Editing a minibinder against a head-tail adaptor

The target is the head-tail adaptor from Micromonosporaceae.

Target sequence: MQLRDRITRLRAPLIADGYGNQGPDWPAAVTAVLRASVQPASSTEDVVDEQRTVTRWRVWLPRTADLLATDRIEWDGQTYEVEGDVEHWKDRGQLHHLEAVMIKVTQG

Starting binder: QLYNSANLSDAELLARFDELVATGEFAPTDDFSAEEVEAIKNASPEDKIRYAKRALRILDEFEEWLEARQ

The predicted pose of the binder on its target:
């Protein structure tokens, strides 16, 4: 397994509405390219019902990568969300690397 | 073949530094403090070379670890 993949991290700034709520401003999202290893998840593609397919990949990243669970990931022409948290893996009490599951639901 | 930091000249390291900064490889961690990350884009060429060497070593070490996995 090698760091041969390039993923594009998309990060939206938060924007307040006129009612005190905050949400992501995806049209104003900024991008960064991250080096990664993209590997099949244990269930890369599930058909959850007649109209939905869930696609999952596991992403392995160096410990210096700047990725948040609220970011989106563009890879191989597709846009994914992070499922759950970005995992911070430690070795002997020190941060070693990051892992994340990125997920896409396709309806059709 | 993705990373070969041991053979890079200073000019190549400076070019890789700009690539590393543009790709978002710099986040606050035990290796790079929040102050360092903020200052890094305006660092002197000498400091940029030092930061690039540190970042590339981290990437090389992680790639070696990945290659050792089954």
């Amino acid at each position: 397994m090698q760091l041969r993949d390039r993923i594009t991290r998309l990060r939206a700034p938060l924007i307040a509405d006129g009612y005190g709520n905050q949400g992501p401003d995806w049209p104003a999202a900024v991008t960064a390219v991250l080096r990664a290893s993209v590997q099949p998840a244990s269930s890369t593609e599930d058909v959850v019902d007649e109209q939905r397919t869930v696609t999952r990949w596991r992403v392995w990243l160096p410990r210096t990568a700047d990725l948040l669970a609220t970011d989106r990931i563009e890879w191989d022409g597709q846009t994914y969300e992070v499922e759950g948290d970005v995992e911070h893996w430690k070795d002997r009490g020190q941060l070693h690397h990051l892992e994340a599951v990125m997920i896409k639901v396709t309806q059709g | 073949q993705l990373y070969n930091s041991a053979n890079l000249s200073d000019a190549e390291l400076l070019a890789r530094f700009d690539e590393l900064v543009a790709t978002g490889e710099f986040a606050p961690t035990d290796d790079f403090s929040a102050e360092e990350v903020e200052a890094i884009k305006n660092a002197s060429p000498e400091d940029k070379i030092r930061y690039a060497k540190r970042a590339l070593r981290i990437l090389d070490e992680f790639e070696e670890w990945l290659e050792a996995r089954q």

All the structures and binding effects described here are computed predictions, and none has been measured.

1. We begin with binder edits Glu19Phe and Phe62Met. Glu19, in helix 1, forms a salt bridge with target Arg35, while Phe62, in helix 3, nestles among target Leu3, Trp60, Leu61, Pro62, His96 and His97. The pair is predicted to impair binding, so the start remains our working design. The variant cannot be placed reliably on the target; losing the charge, the ring or both may be responsible.

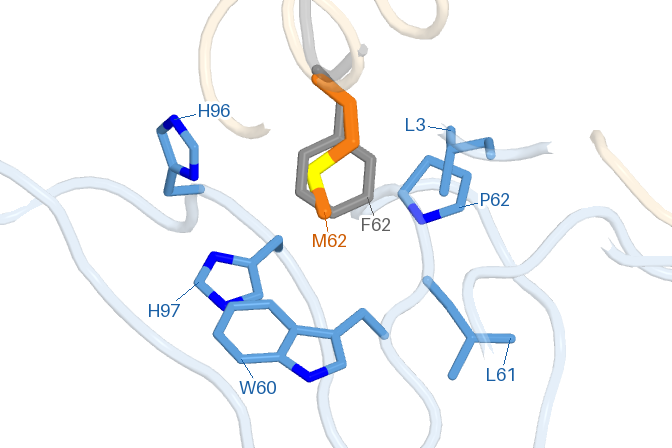
Phe62Met, with the old side chain gray, the new one orange, and target residues including Leu3, Trp60 and His97 blue. Throughout, dashed lines are the polar contacts of just the one model drawn; the text goes by what most predictions agree on, which may be fewer bonds.

2. Next come Thr23Ser and Ala27Glu. Thr23, in helix 1, rests against target Val33; loop residue Ala27 touches target Asp66 and shares a backbone hydrogen bond with Thr64. We get a large predicted loss and keep neither edit. The binding geometry becomes uncertain. Serine lacks a methyl group for packing, and glutamate might be repelled by Asp66.

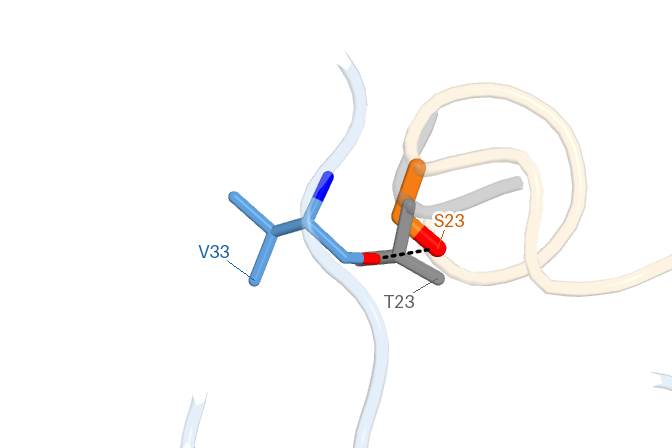
Thr23Ser beside target Val33.

3. Phe62Ser and Leu66Ile alter the ring from step 1 and a leucine one turn along, which contacts target Met1, Leu3 and Trp60. Predicted affinity is much lower, and the working design stands. No dependable complex emerges, plausibly because a small polar serine leaves the ring's space unfilled, though isoleucine may contribute.

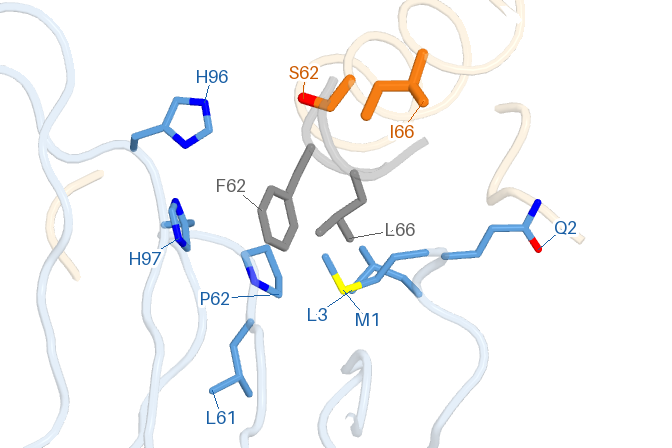
Phe62Ser and Leu66Ile overlaid on the working design's pose, near target Met1, Leu3 and Pro62.

4. Leu59Ser and Leu66Ser replace helix 3 leucines, the first lying against target Pro62, the second against Met1, Leu3 and Trp60. The predicted effect is strongly negative, and we discard both. The binder's placement is unresolved, perhaps because serines cannot cover this nonpolar surface.

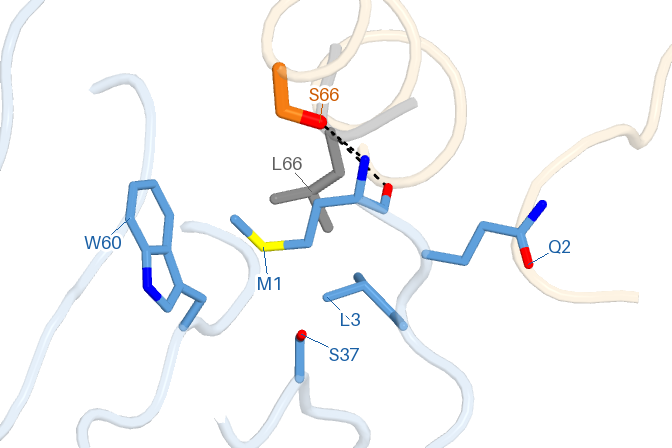
Leu66Ser with target Met1, Leu3 and Trp60.

5. Now take two loop edits, Ser5Ala and Ala27Thr. Ser5 has no lasting target contact, while Ala27 meets target Thr64 and Asp66. This is a predicted gain, and both enter the working design. Thr27 hydrogen-bonds to the Thr64 backbone and still touches Asp66; Ala5 stays off the interface, and binder Glu67 leaves target Gln2. Threonine may suit this polar spot by being compact and uncharged, but its effect is not isolated.

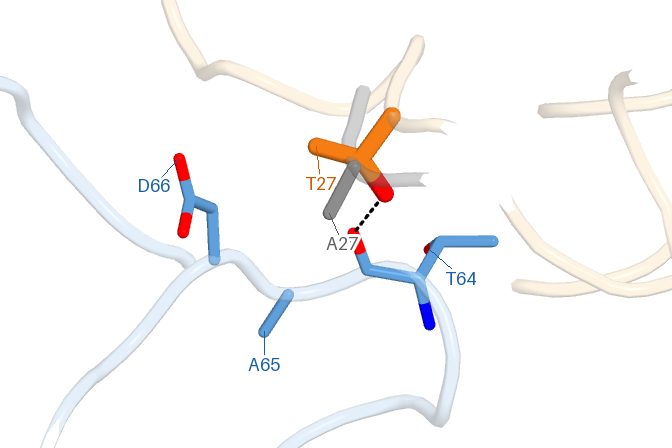
Ala27Thr alongside target Thr64, Ala65 and Asp66.

6. Ile49Val and Ala55Phe change helix 3 residues that make no consistent contact with the target. Together they are predicted to boost binding greatly, and we carry both forward. Phe55 now reaches target Thr64. Binder Leu2 meets target Arg35, while target Val33 gains contact with binder Glu25 and a backbone hydrogen bond with binder Thr23. The binder gives up its Glu19 salt bridge and the hydrogen bonds from Glu25 and Thr27 to target Thr64. The ring may fill a gap and reseat the binder, although Val49 could also matter.

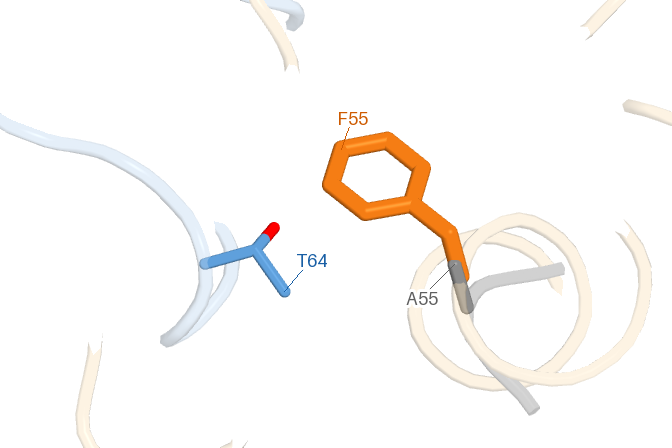
Ala55Phe next to target Thr64.

7. This step pairs Glu25Ile with Phe62Tyr. Loop residue Glu25 touches target Val33 and Leu34 and hydrogen-bonds to the Arg35 backbone; Phe62 occupies its pocket by target Trp60. The predicted loss is large, so we drop the pair. With no trustworthy complex to inspect, we can only suspect that isoleucine forfeits the hydrogen bond or that tyrosine's hydroxyl fits poorly.

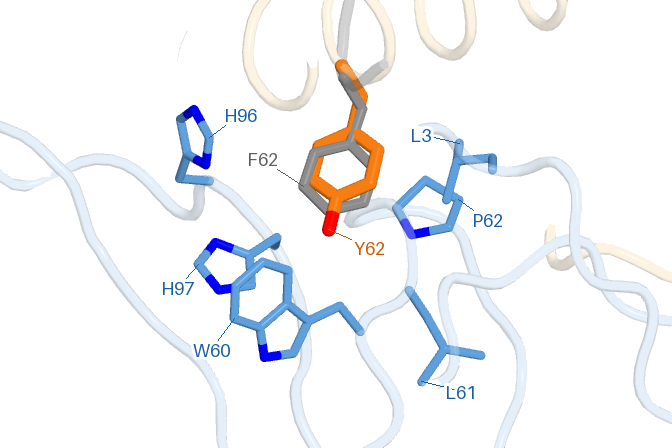
Phe62Tyr among target Leu3, Trp60, Pro62 and His97.

8. Glu25Asp and Leu66Val each shorten a side chain, one along the target's Val33 to Arg35 strand, the other over its Met1, Leu3 and Trp60. They are predicted to diminish binding sharply and are set aside. Asp25 only grazes target Leu34 and Thr64. Val66 keeps Trp60 but trades Met1 and Leu3 for target Ser37, and binder Leu2 also loses Leu3. Reach probably matters at one or both positions.

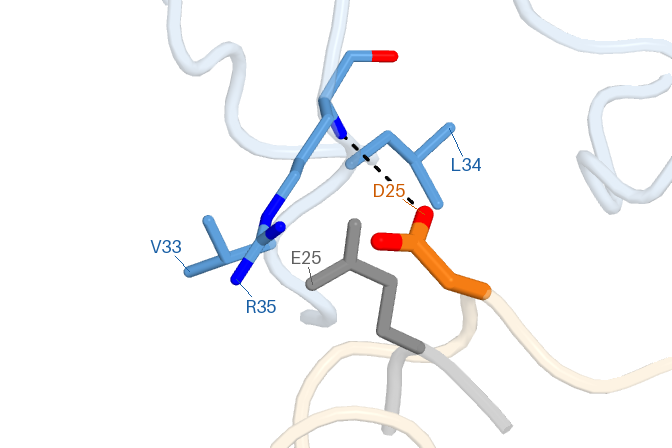
Glu25Asp by target Val33, Leu34 and Arg35.

9. Consider Leu8Met, in a loop, and Ile40Ala, in helix 2, where neither original residue steadily touches the target. Predicted affinity is higher, and this becomes the working design. Both new residues remain off the interface, while binder Arg16 approaches target Arg6, a like charge. These contacts do not explain the gain.

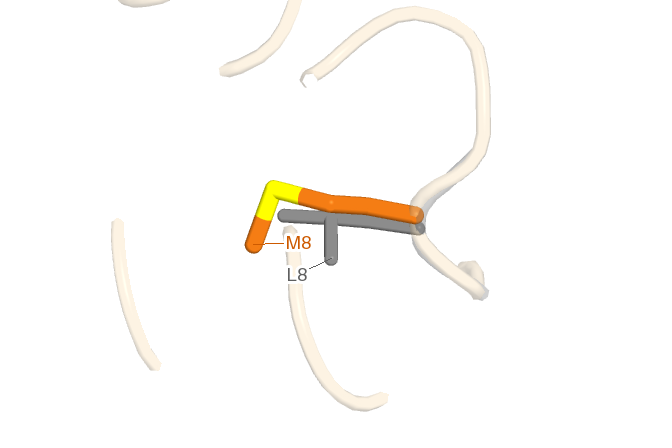
Leu8Met, with no target residue near enough to draw.

10. Thr23Phe and Glu25Val both replace residues touching target Val33. Thr23 also hydrogen-bonds to its backbone, and Glu25 to that of Arg35. The predicted effect is strongly negative, leaving the working design unchanged. Both replacements merely brush the target, those hydrogen bonds vanish, and binder Leu2 loses target Leu3 and Arg35, though binder Tyr3 now leans on Arg35. A bulky ring or the missing carboxylate may loosen the fit along this strand.

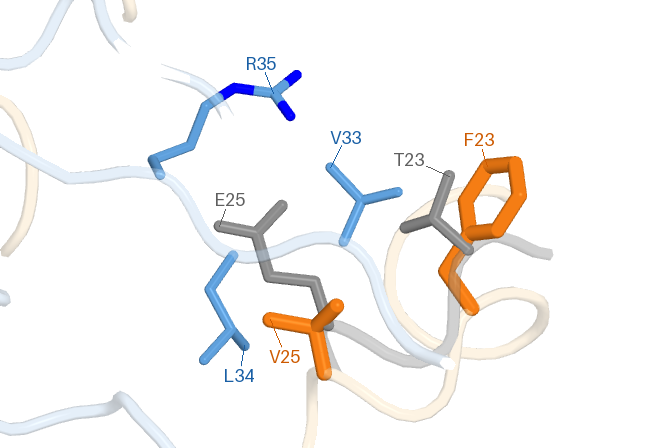
Thr23Phe and Glu25Val facing target Val33, Leu34 and Arg35.

11. We turn to Asp31Thr and Phe62Glu. Loop residue Asp31 forms a salt bridge with target Arg63, and Phe62 fills the pocket by target Pro62. A large predicted loss rules the pair out. The bound arrangement is unclear, but burying a carboxylate and removing a salt bridge are both likely to be costly.

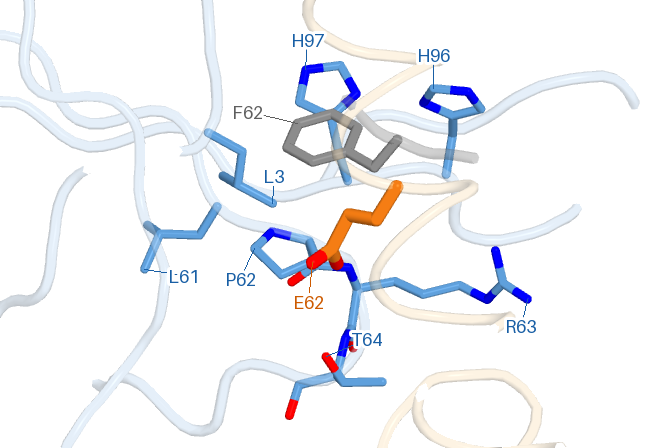
Phe62Glu superimposed on the working design's pose, amid target Leu3, Pro62, His96 and His97.

12. In Leu2Tyr and Trp65Asn, the loop leucine starts against target Leu3 and Arg35, and the helix 3 tryptophan against target Trp60, His96 and His97. Predicted affinity is far lower, and neither edit stays. Tyr2 finds no stable contact, while Asn65 retains only His96, adding a hydrogen bond to it. Binder Tyr3 and Glu25 make new contacts with Arg35, but these apparently cannot replace the lost packing.

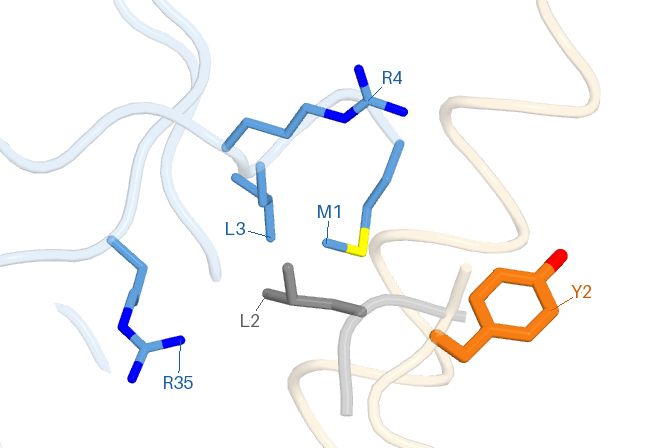
Leu2Tyr near target Met1, Leu3, Arg4 and Arg35.

13. Ala40Ile and Phe55Ala restore two starting residues. Ala40 lies off the interface, whereas Phe55 contacts target Thr64. The step is predicted to impair binding severely, so Ala40 and Phe55 remain. Ala55 falls short of the target, and binder Glu25 loses its hydrogen bond to target Arg35, although binder Thr27 regains its bond to Thr64. This supports a role for the ring, again without isolating it.

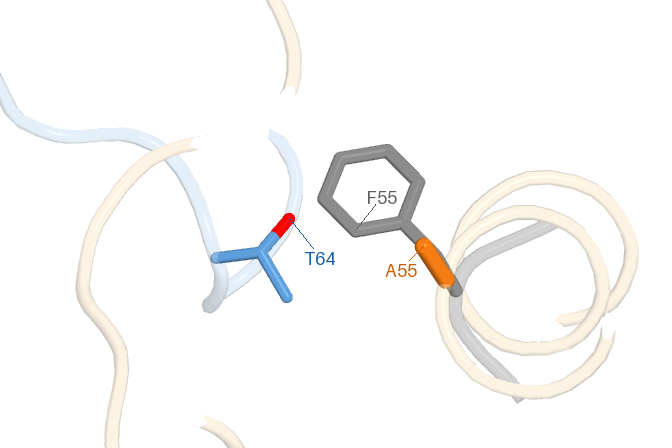
Phe55Ala opposite target Thr64.

14. Ile58Gln and Trp65Leu both fall in helix 3, where Ile58 presses against target Arg63 and Thr64, and Trp65 against target Trp60, His96 and His97. We see a large predicted loss and retain the working design. No convincing binding mode appears. Glutamine may be too polar, or leucine too small to replace the indole ring.

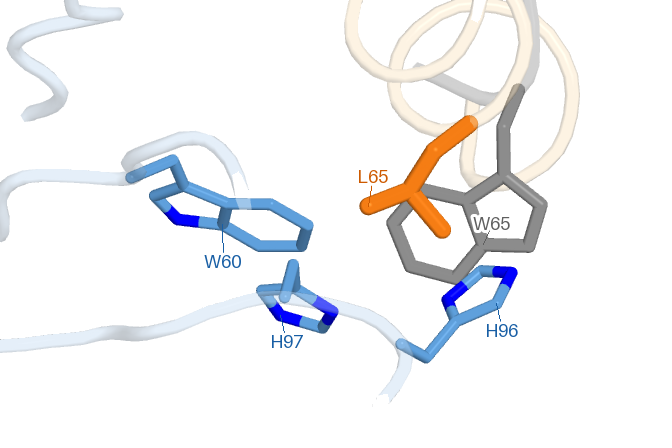
Trp65Leu with target Trp60, His96 and His97.

15. Phe55Leu and Ile58Ala trim two residues touching target Thr64, with Ile58 also touching Arg63. They are predicted to diminish binding greatly and are not kept. Leu55 still contacts Thr64, but Ala58 hardly reaches either partner. Binder Asp31 loses its packing against Arg63, and binder Glu25 its hydrogen bond to target Arg35. This patch seems to need bulk as well as hydrophobicity.

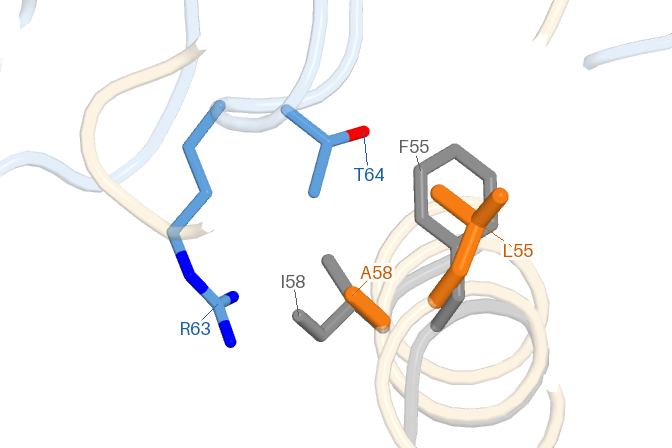
Phe55Leu and Ile58Ala beside target Arg63 and Thr64.

16. Thr23Asn and Leu66Val change the partner of target Val33 and the leucine covering target Met1, Leu3 and Trp60. The predicted effect is negative, and the working design holds. Asn23 preserves the backbone hydrogen bond and packing, but Val66 again exchanges Met1 and Leu3 for target Ser37, and binder Glu25 loses its bond to target Arg35. Valine's shorter reach is a plausible cause, though asparagine may share the cost.

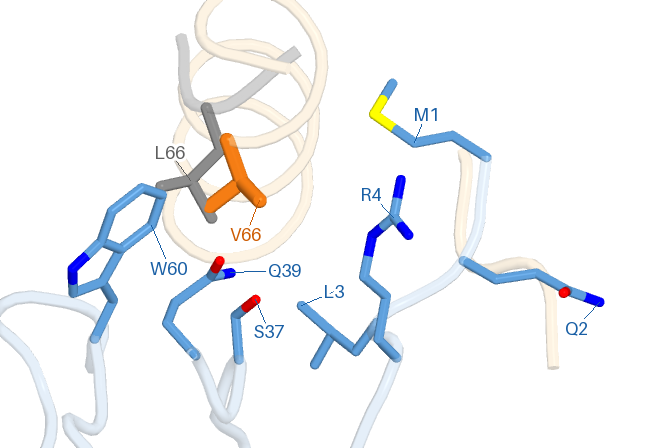
Leu66Val near target Met1, Leu3, Ser37 and Trp60.

The best design overall comes from step 9. It carries Ser5Ala, Leu8Met, Ala27Thr, Ile40Ala, Ile49Val and Ala55Phe, for a large predicted gain over the start.

Final binder: QLYNAANMSDAELLARFDELVATGEFTPTDDFSAEEVEAAKNASPEDKVRYAKRFLRILDEFEEWLEARQ

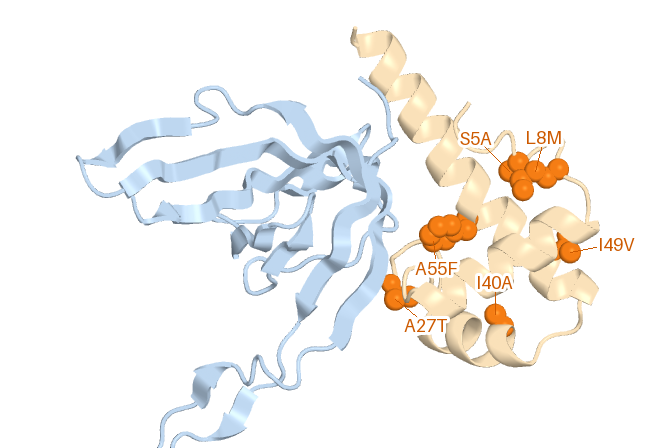
The whole final complex, with the target pale blue, the binder pale orange, and side chains that differ from the start as orange spheres.

So what does this target want? The predictions favor a bulky, nonpolar face on binder helix 3: Phe62 in the pocket around target Leu3, Trp60 and Pro62, Trp65 against target Trp60, His96 and His97, and leucines at 59 and 66 over target Leu3. Binder Phe55 and Ile58 extend that face to target Thr64.

Beside it, they favor polar binder residues: Thr23 pairing backbones with target Val33, Glu25 reaching the target's Arg35 backbone, Thr27 beside target Asp66, and Asp31 opposite target Arg63.

They disfavor shrinking the helix 3 contacts or making them polar, replacing Phe62 even with tyrosine, shortening Glu25, and placing a large ring at 23 or an acid at 27. Because the edits come in pairs, each of these single-position preferences remains an inference.